The target is a protein-tyrosine-phosphatase from Lentibacillus sp. JNUCC-1.

Target sequence: MPLGLEGKYILLELPYDHVPDYTTNVVFEMQIAGYVPIISQPERNDEMTENPDKLYRLVKNGALVQLGAANVAGKGGKKVAKFTERLIKANQAHIIATGRQPRVKNKLFVQSAYQQVKKAAGSERVIQLKNNLDAIVTGKTLLLNPPERVTQKRWFF

Starting minibinder sequence: DPDRAFELVVYYRDARSGKRYSVRARQADPRAALQLLKGMGVPADAEVVPDGDRLTLRVPGEPDVVLAPGRLARYRDLTLSFRPIPAD

Predicted complex (target, then binder):
């Protein structure tokens, strides 16, 4: 369920090798003030990939997740791409985007990312991700499914 | 430009590892910048005052900290970088 907040999304970029100890408090402070934090590219954060419950707890508490289109499309490596797929299936990914400049090159990465999502999780998930992006861009509240946990051992099954 | 956003980067030293890191928030609203700072330990009664391309962080009982493009500012153990982001 939405936290009663519209149009006030903040993109939060964390270090690559570290989840700062204050991250939970930052998310909390933003939410109290009427903002919805978006965690950018957790698939590039070493601590989140090693311990996915760190991201799960943030999402459970109302944070959103933006995946990198290049990473979903496989340009950041197969392991990173597989992690993004698991996040998508577990309702822990809400938008796919690239940098701030949606030019032709960025459109190709986004198109490739959506094709990968369609292949891995079906057309309905692609529609959901696109609808989420439209809602964020237009300042509307997202309708969210509860997140499920993701484990590091997915590839052994 | 009505699409202009700003970027606040907060540099800090992680007490456990001793390593230096940064956190970046991108937002068009100075109020959001304040919330990142409060989440990182700036007192709850702090305020931000926008003035053109600058922000002033006001913490009662402490000197003002001016956040201006192209300049680093310091508040206690935090180093702050602020800049408007051009629309493209």
């Amino acid at each position: 369920m939405p936290l009663g907040l519209e149009g006030k999304y903040i993109l939060l970029e964390l270090p690559y090798d570290h989840v700062p100890d204050y991250t939970t408090n930052v998310v909390f402070e933003m939410q109290i003030a009427g903002y919805v934090p978006i965690i950018s590219q957790p698939e590039r954060n070493d601590e989140m990939t090693e311990n996915p419950d760190k991201l799960y707890r943030l999402v459970k508490n109302g944070a959103l997740v933006q995946l990198g289109a290049a990473n979903v499309a496989g340009k950041g490596g197969k392991k990173v791409a597989k992690f993004t797929e698991r996040l998508i299936k577990a309702n822990q990914a809400h938008i796919i985007a690239t940098g701030r400049q949606p030019r032709v090159k960025n459109k190709l990465f986004v198109q490739s990312a959506y094709q990968q999502v369609k292949k891995a999780a079906g057309s309905e998930r692609v529609i959901q991700l696109k609808n989420n992006l439209d809602a964020i861009v237009t300042g509307k509240t997202l309708l969210l499914n509860p997140p499920e946990r993701v484990t590091q051992k997915r590839w052994f099954f | 430009d009505p699409d202009r956003a700003f970027e606040l980067v907060v540099y800090y030293r992680d007490a456990r590892s001793g390593k230096r890191y940064s956190v970046r928030a991108r937002q068009a609203d100075p109020r959001a910048a304040l919330q990142l700072l409060k989440g990182m330990g700036v007192p709850a009664d702090a305020e931000v005052v926008p003035d053109g391309d600058r922000l002033t962080l006001r913490v009662p009982g402490e000197p003002d900290v001016v956040l201006a493009p192209g300049r680093l500012a310091r508040y206690r153990d935090l180093t702050l970088s602020f800049r408007p982001i051009p629309a493209d």

All structures and outcomes here are computed predictions, and none has been confirmed by experiment.

## Mutant 1: Y12W

Q: Is the binder change Y12W a predicted gain or loss for binding?

A: Seemingly neither; the prediction is a wash. Y12, on the binder's first strand, rests against target P20 and Y22 and hydrogen-bonds to target H18 and Y22. Tryptophan keeps the ring contacts but loses the hydrogen bonds, which suggests those bonds contribute little. The starting design remains the baseline, the best design so far.

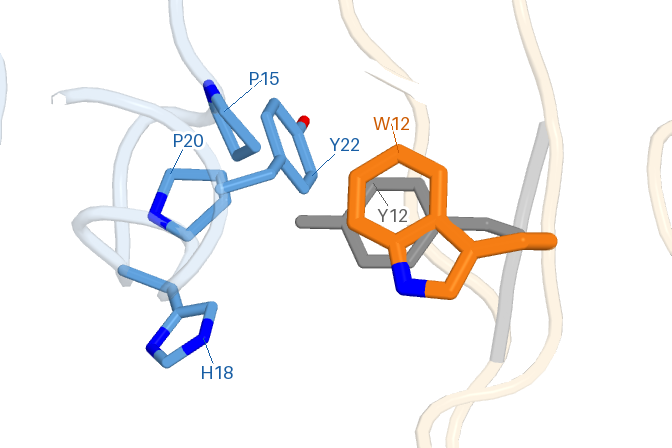
Y12W is shown near target P15, H18, P20 and Y22, with the old side chain gray, the new one orange and target residues blue. In every panel, a dashed line is a polar contact in that particular model; the discussion ignores those that don't recur across predictions.

## Mutant 2: G39Q

Q: Is G39Q expected to raise, lower or preserve binding?

A: It lowers predicted binding sharply. G39 lies in the binder's first helix, where its backbone hydrogen-bonds to target N25. With glutamine, the binder cannot be placed reliably on the target. Glycine probably allows a close approach that a longer side chain obstructs. The baseline keeps G39.

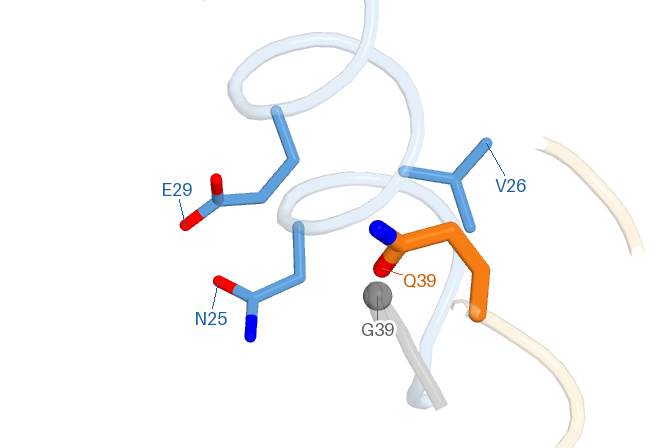
G39Q is shown with target N25, V26 and E29.

## Mutant 3: L36F

Q: Would L36F be expected to disrupt binding?

A: No, modelled binding looks undisturbed. L36, in the binder's first helix, touches target V26. Phenylalanine keeps that contact and also reaches target L12 and M30. This hydrophobic patch appears to have room for a ring, though the wider contact brings no clear benefit. Leucine stays.

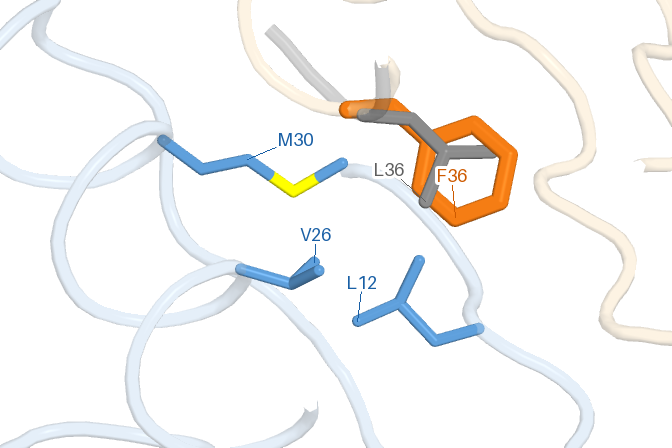
L36F is shown with target L12, V26 and M30.

## Mutant 4: K19R

Q: What does K19R do to predicted binding?

A: It leaves it essentially unchanged. K19, on the binder's second strand, only grazes target D17, whereas arginine forms a salt bridge with it. A charge pair on a target loop may be too exposed to water to add much. The change is not kept.

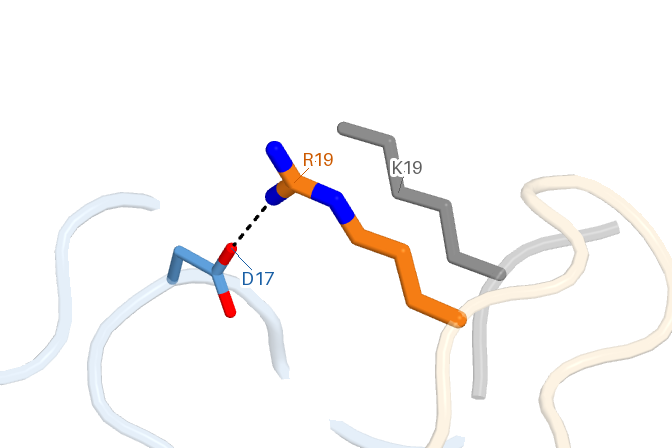
K19R is shown with target D17.

## Mutant 5: R31K

Q: Should R31K be considered a predicted gain in binding?

A: No, it is computed to be neutral. R31, in the binder's first helix, lies against target Y35 and near the like charge of target K8. Lysine keeps the Y35 contact and no longer sits close to K8. Any repulsion there was probably minor, and the baseline stands.

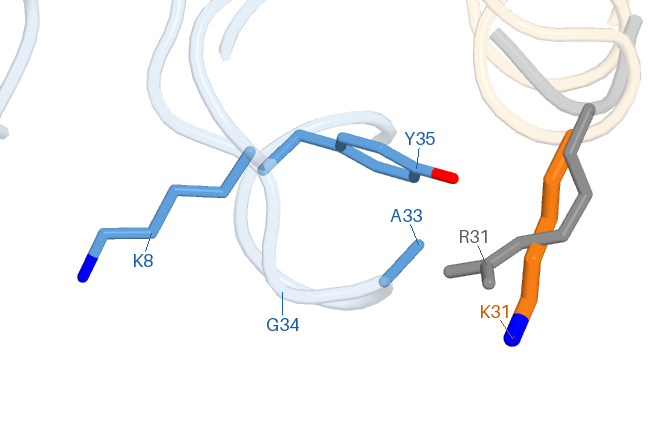
R31K is shown with target K8, A33, G34 and Y35.

## Mutant 6: G39K

Q: With G39K in the binder, would the modelled complex be more or less stable?

A: Much less stable, by prediction. Glycine lets the binder's backbone bond to target N25, but the lysine mutant has no dependable docked arrangement. Although lysine could in principle pair with nearby target E29, it fares like glutamine, pointing to a shortage of space. G39 stays.

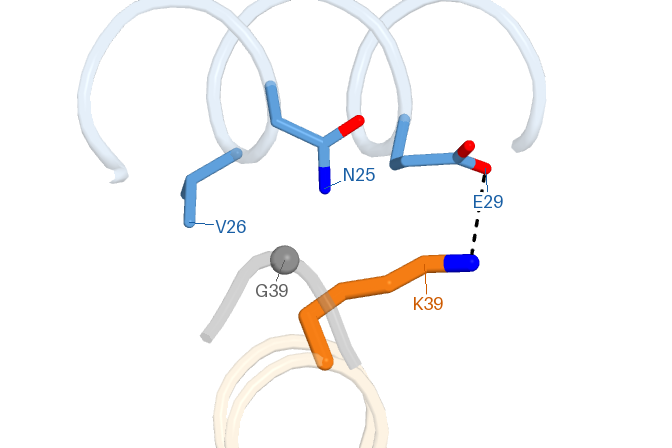
G39K is shown with target N25, V26 and E29.

## Mutant 7: M40G

Q: Is M40G a gain or a loss for predicted binding?

A: Seemingly a loss. M40, in the binder's first helix, leans on the ring of target Y22. Glycine removes that hydrophobic side chain and may also loosen the helix. Either could matter, but the mutant's placement is too uncertain to tell them apart. The change is dropped.

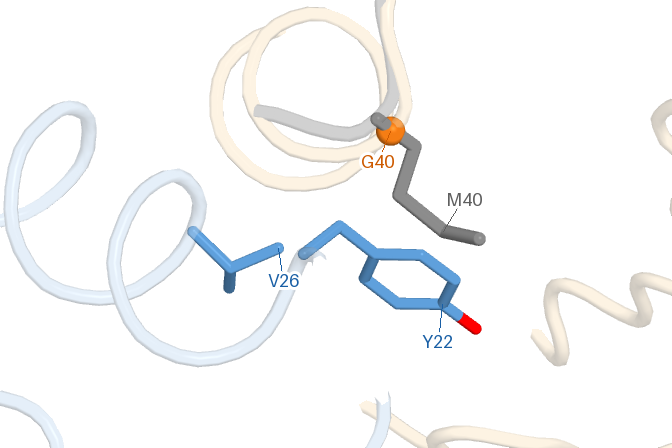
M40G is shown with target Y22 and V26.

## Mutant 8: M40E

Q: Does M40E raise, lower or preserve computed binding?

A: It lowers it greatly in the prediction. Methionine's contact with target Y22 gives way to a complex that cannot be modelled with confidence. Glutamate has a similar length but carries a charge, which is costly to bury. Together with M40G, this suggests the site needs nonpolar bulk. M40 stays.

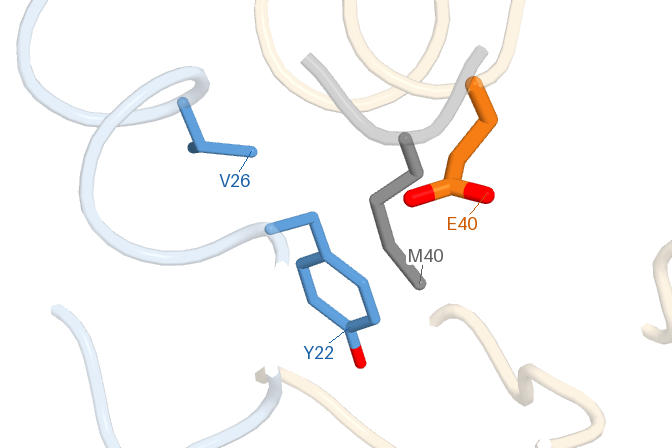
M40E is shown with target Y22 and V26.

## Mutant 9: A28L

Q: Would A28L disrupt the predicted binding?

A: No, it enhances modelled binding. A28, on the binder's second strand, has no consistent contact with the target, while leucine reaches target I10. Elsewhere, binder R31 gains contact with target A33, and binder K38 forms a salt bridge with target E29. The new hydrophobic pairing is the likeliest cause, perhaps helped by those adjustments. This mutant becomes the baseline.

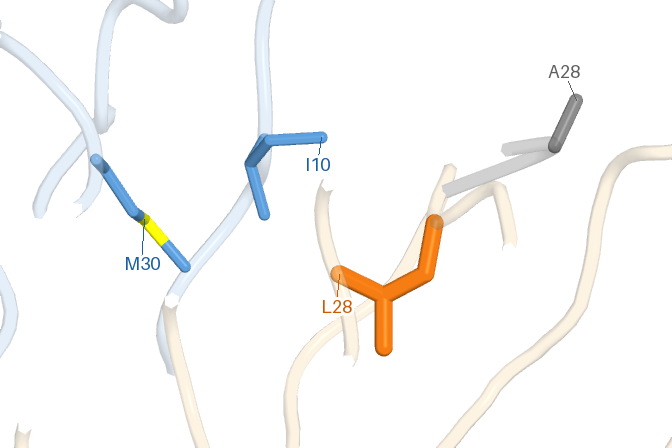
A28L is shown with target I10 and M30, with the old binder laid onto the new pose.

## Mutant 10: L36R and R83F

Q: What do L36R and R83F together do to predicted binding?

A: They impair it severely. In the baseline, binder L36 touches target V26, and R83, on the binder's seventh strand, lies near the like charge of target R100. The double mutant yields no trustworthy docking. Putting a charge into the hydrophobic patch that accepted phenylalanine is a plausible cause, but neither change is tested alone. Both are discarded.

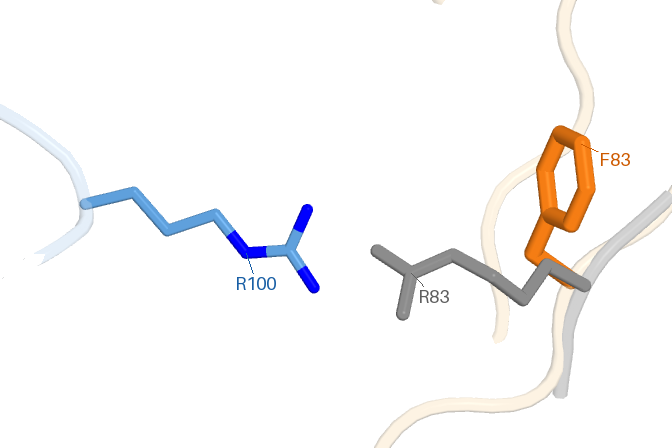
R83F is shown with target R100, with the mutant laid onto the earlier design's pose.

## Mutant 11: K38N

Q: Does K38N count as a gain in modelled binding?

A: No, it is predicted to lose binding. K38, in the binder's first helix, lies against target E29 and forms a salt bridge with it. The shorter, neutral asparagine still touches E29 but cannot supply the opposite charge, which probably explains the loss. The baseline keeps K38.

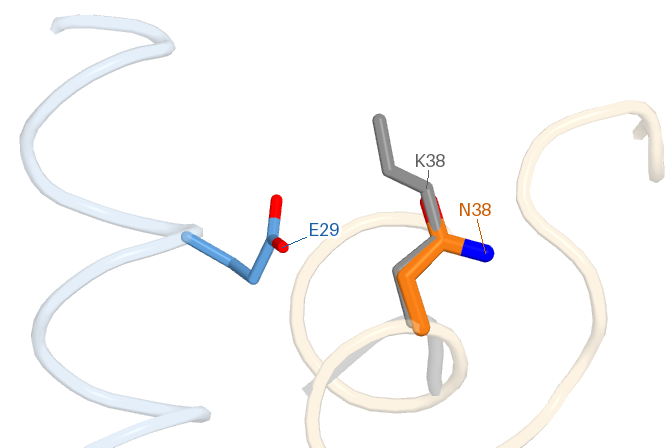
K38N is shown with target E29.

## Mutant 12: A32I

Q: Would A32I make the predicted complex more or less stable?

A: Far less stable, as modelled. A32, in the binder's first helix, nestles against target I10 and Y35, and its backbone hydrogen-bonds to Y35. Isoleucine touches both residues but loses the bond. Binder D29 also loses its hydrogen bond to target Y35, and the side-chain contacts of binder R26 with target L11 and binder L28 with target I10 disappear. The branched side chain seems to wedge the surfaces apart, so alanine stays.

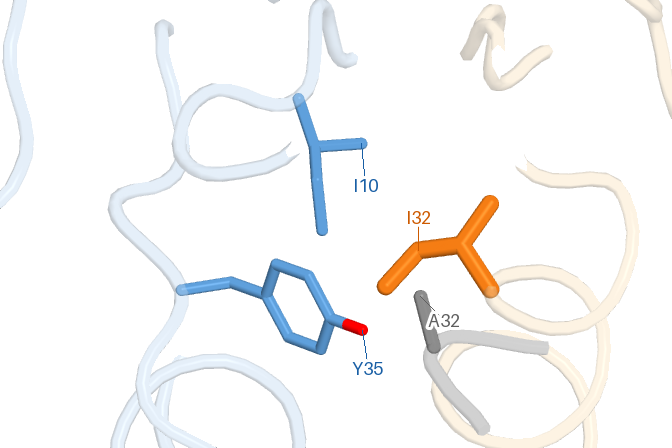
A32I is shown with target I10 and Y35.

## Mutant 13: R31E

Q: Is R31E expected to be a gain or a loss for binding?

A: Seemingly neither, as the prediction hardly moves. Binder R31 now touches target A33 and Y35 and hydrogen-bonds to the A33 backbone. Glutamate keeps only the Y35 contact. Since lysine was also tolerated, the charge here appears unimportant. The baseline retains arginine.

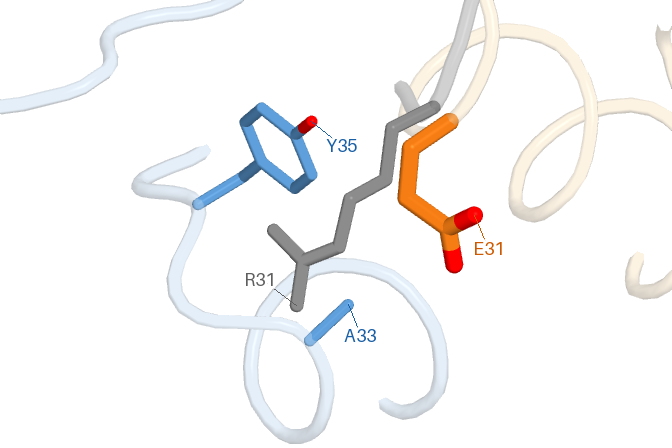
R31E is shown with target A33 and Y35.

## Mutant 14: G39L

Q: Is G39L predicted to raise, lower or preserve binding?

A: It lowers computed binding steeply. In this baseline, binder G39 just brushes target Y22, N25, V26 and E29. Leucine presses against N25, V26 and E29, and binder R31 gains a hydrogen bond to target Y35. However, binder A32 loses target I10, binder Q35 loses target E29, and the salt bridge from binder K38 to E29 breaks. Polar, charged and hydrophobic replacements all fare badly, so bulk itself probably displaces the helix. Glycine stays.

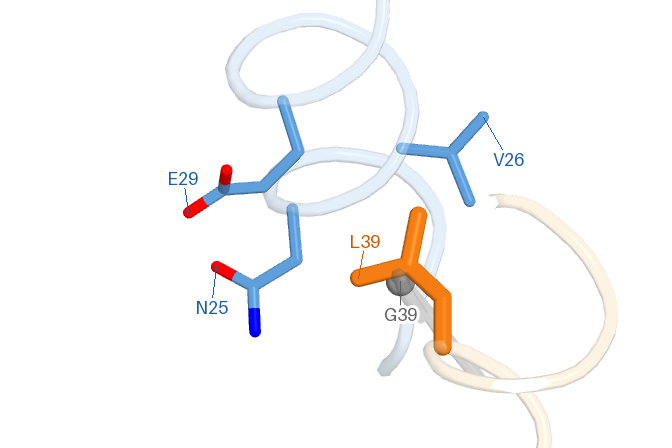
G39L is shown with target N25, V26 and E29.

## Mutant 15: D1S and R26L

Q: Would D1S and R26L together be expected to disrupt binding?

A: No, they enhance predicted binding. Binder position 1 has no lasting target contact as either aspartate or serine. R26, on the binder's second strand, touches target L11, shares a backbone hydrogen bond with it and forms a salt bridge with target E13, but it also sits near the positive target R100. Leucine keeps both interactions with L11 and rests against E13, giving up the salt bridge along with the like-charge encounter. Binder Q35 also gains a hydrogen bond to the backbone of target E29.

Relieved repulsion could explain the improvement, though the pairing prevents crediting R26L alone. Both changes enter the baseline.

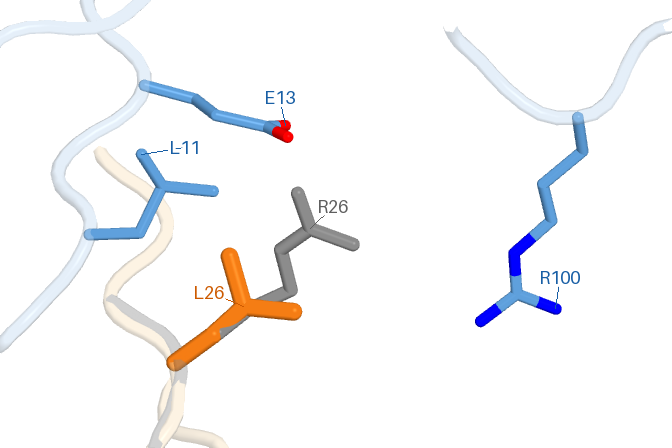
R26L is shown with target L11, E13 and R100.

## Mutant 16: A25V

Q: What effect does A25V have on modelled binding?

A: It impairs it in the prediction. A25, on the binder's second strand, makes only glancing contact with target I10, L11 and L12. Valine also skims target M30 without gaining a firm hold, and binder R24 comes against target R100. Crowding beside the paired strands is possible, but the contacts do not clearly explain the loss. The change is not carried forward.

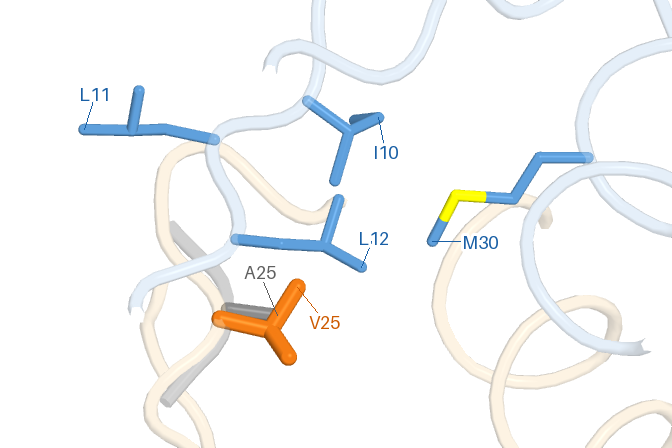
A25V is shown with target I10, L11, L12 and M30.

## Mutant 17: Y12D

Q: Should Y12D be considered a predicted gain in binding?

A: Yes, computed binding improves. Binder Y12 hydrogen-bonds to target H18 and lies against target P20 and Y22, whereas aspartate has only faint contact with Y22. Meanwhile, binder Y21 gains a hydrogen bond to target Y22, binder G39 regains its backbone bond to target N25, and binder R24 touches target R100. Binder D14 is also no longer close to the like charge of target D21.

Removing the large ring may let the neighbors settle better, which would fit tryptophan bringing no gain. This mutant becomes the baseline.

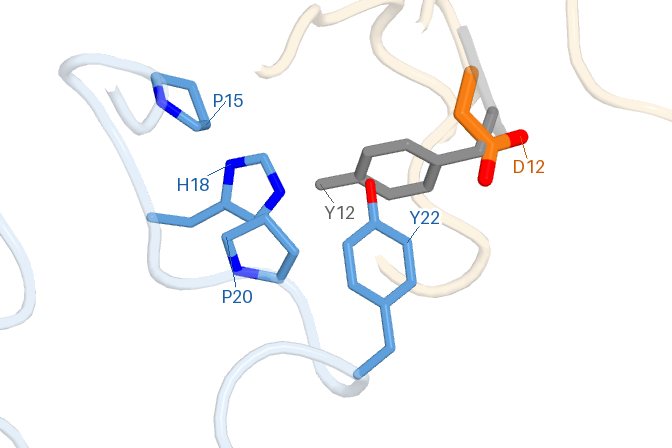
Y12D is shown with target P15, H18, P20 and Y22.

## The final design

The best design overall carries D1S, Y12D, R26L and A28L. Its predicted binding is far better than that of the starting design, and its interface is modelled with confidence.

Final sequence: SPDRAFELVVYDRDARSGKRYSVRALQLDPRAALQLLKGMGVPADAEVVPDGDRLTLRVPGEPDVVLAPGRLARYRDLTLSFRPIPAD

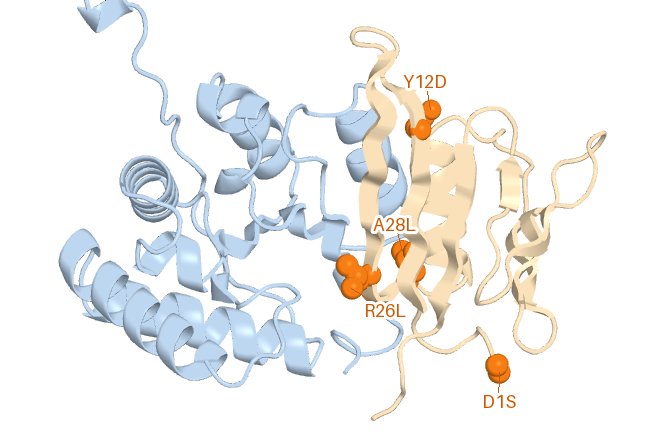
The whole final complex is shown with the target pale blue, the binder pale orange and the side chains that differ from the start as orange spheres.

## What this target wants from a binder

The predictions favor a binder strand paired with the target's strand, through backbone bonds from binder R24 to target E13 and from binder L26 to target L11. R24 also supplies a salt bridge to E13. Leucine at binder position 28 suits target I10, and leucine at 26, tested only alongside D1S, avoids a positive charge near target R100. Position 25 does better as alanine than as valine.

On the binder's helix, the predictions favor small residues where the fit is close: alanine at 32 against target I10 and Y35, and glycine at 39 against target N25. Nonpolar side chains suit the positions beside them, with leucine or phenylalanine at 36 facing target V26 and M30, and methionine at 40 facing target Y22. Lysine at 38 is preferred to asparagine beside target E29, while position 31 tolerates either charge.

Around target H18, P20 and Y22, binder Y21 provides the aromatic contact, and aspartate is favored over a large ring at binder position 12. The main things to avoid are bulk at binder positions 32 and 39, a missing or acidic side chain at 40, and probably a charge at 36.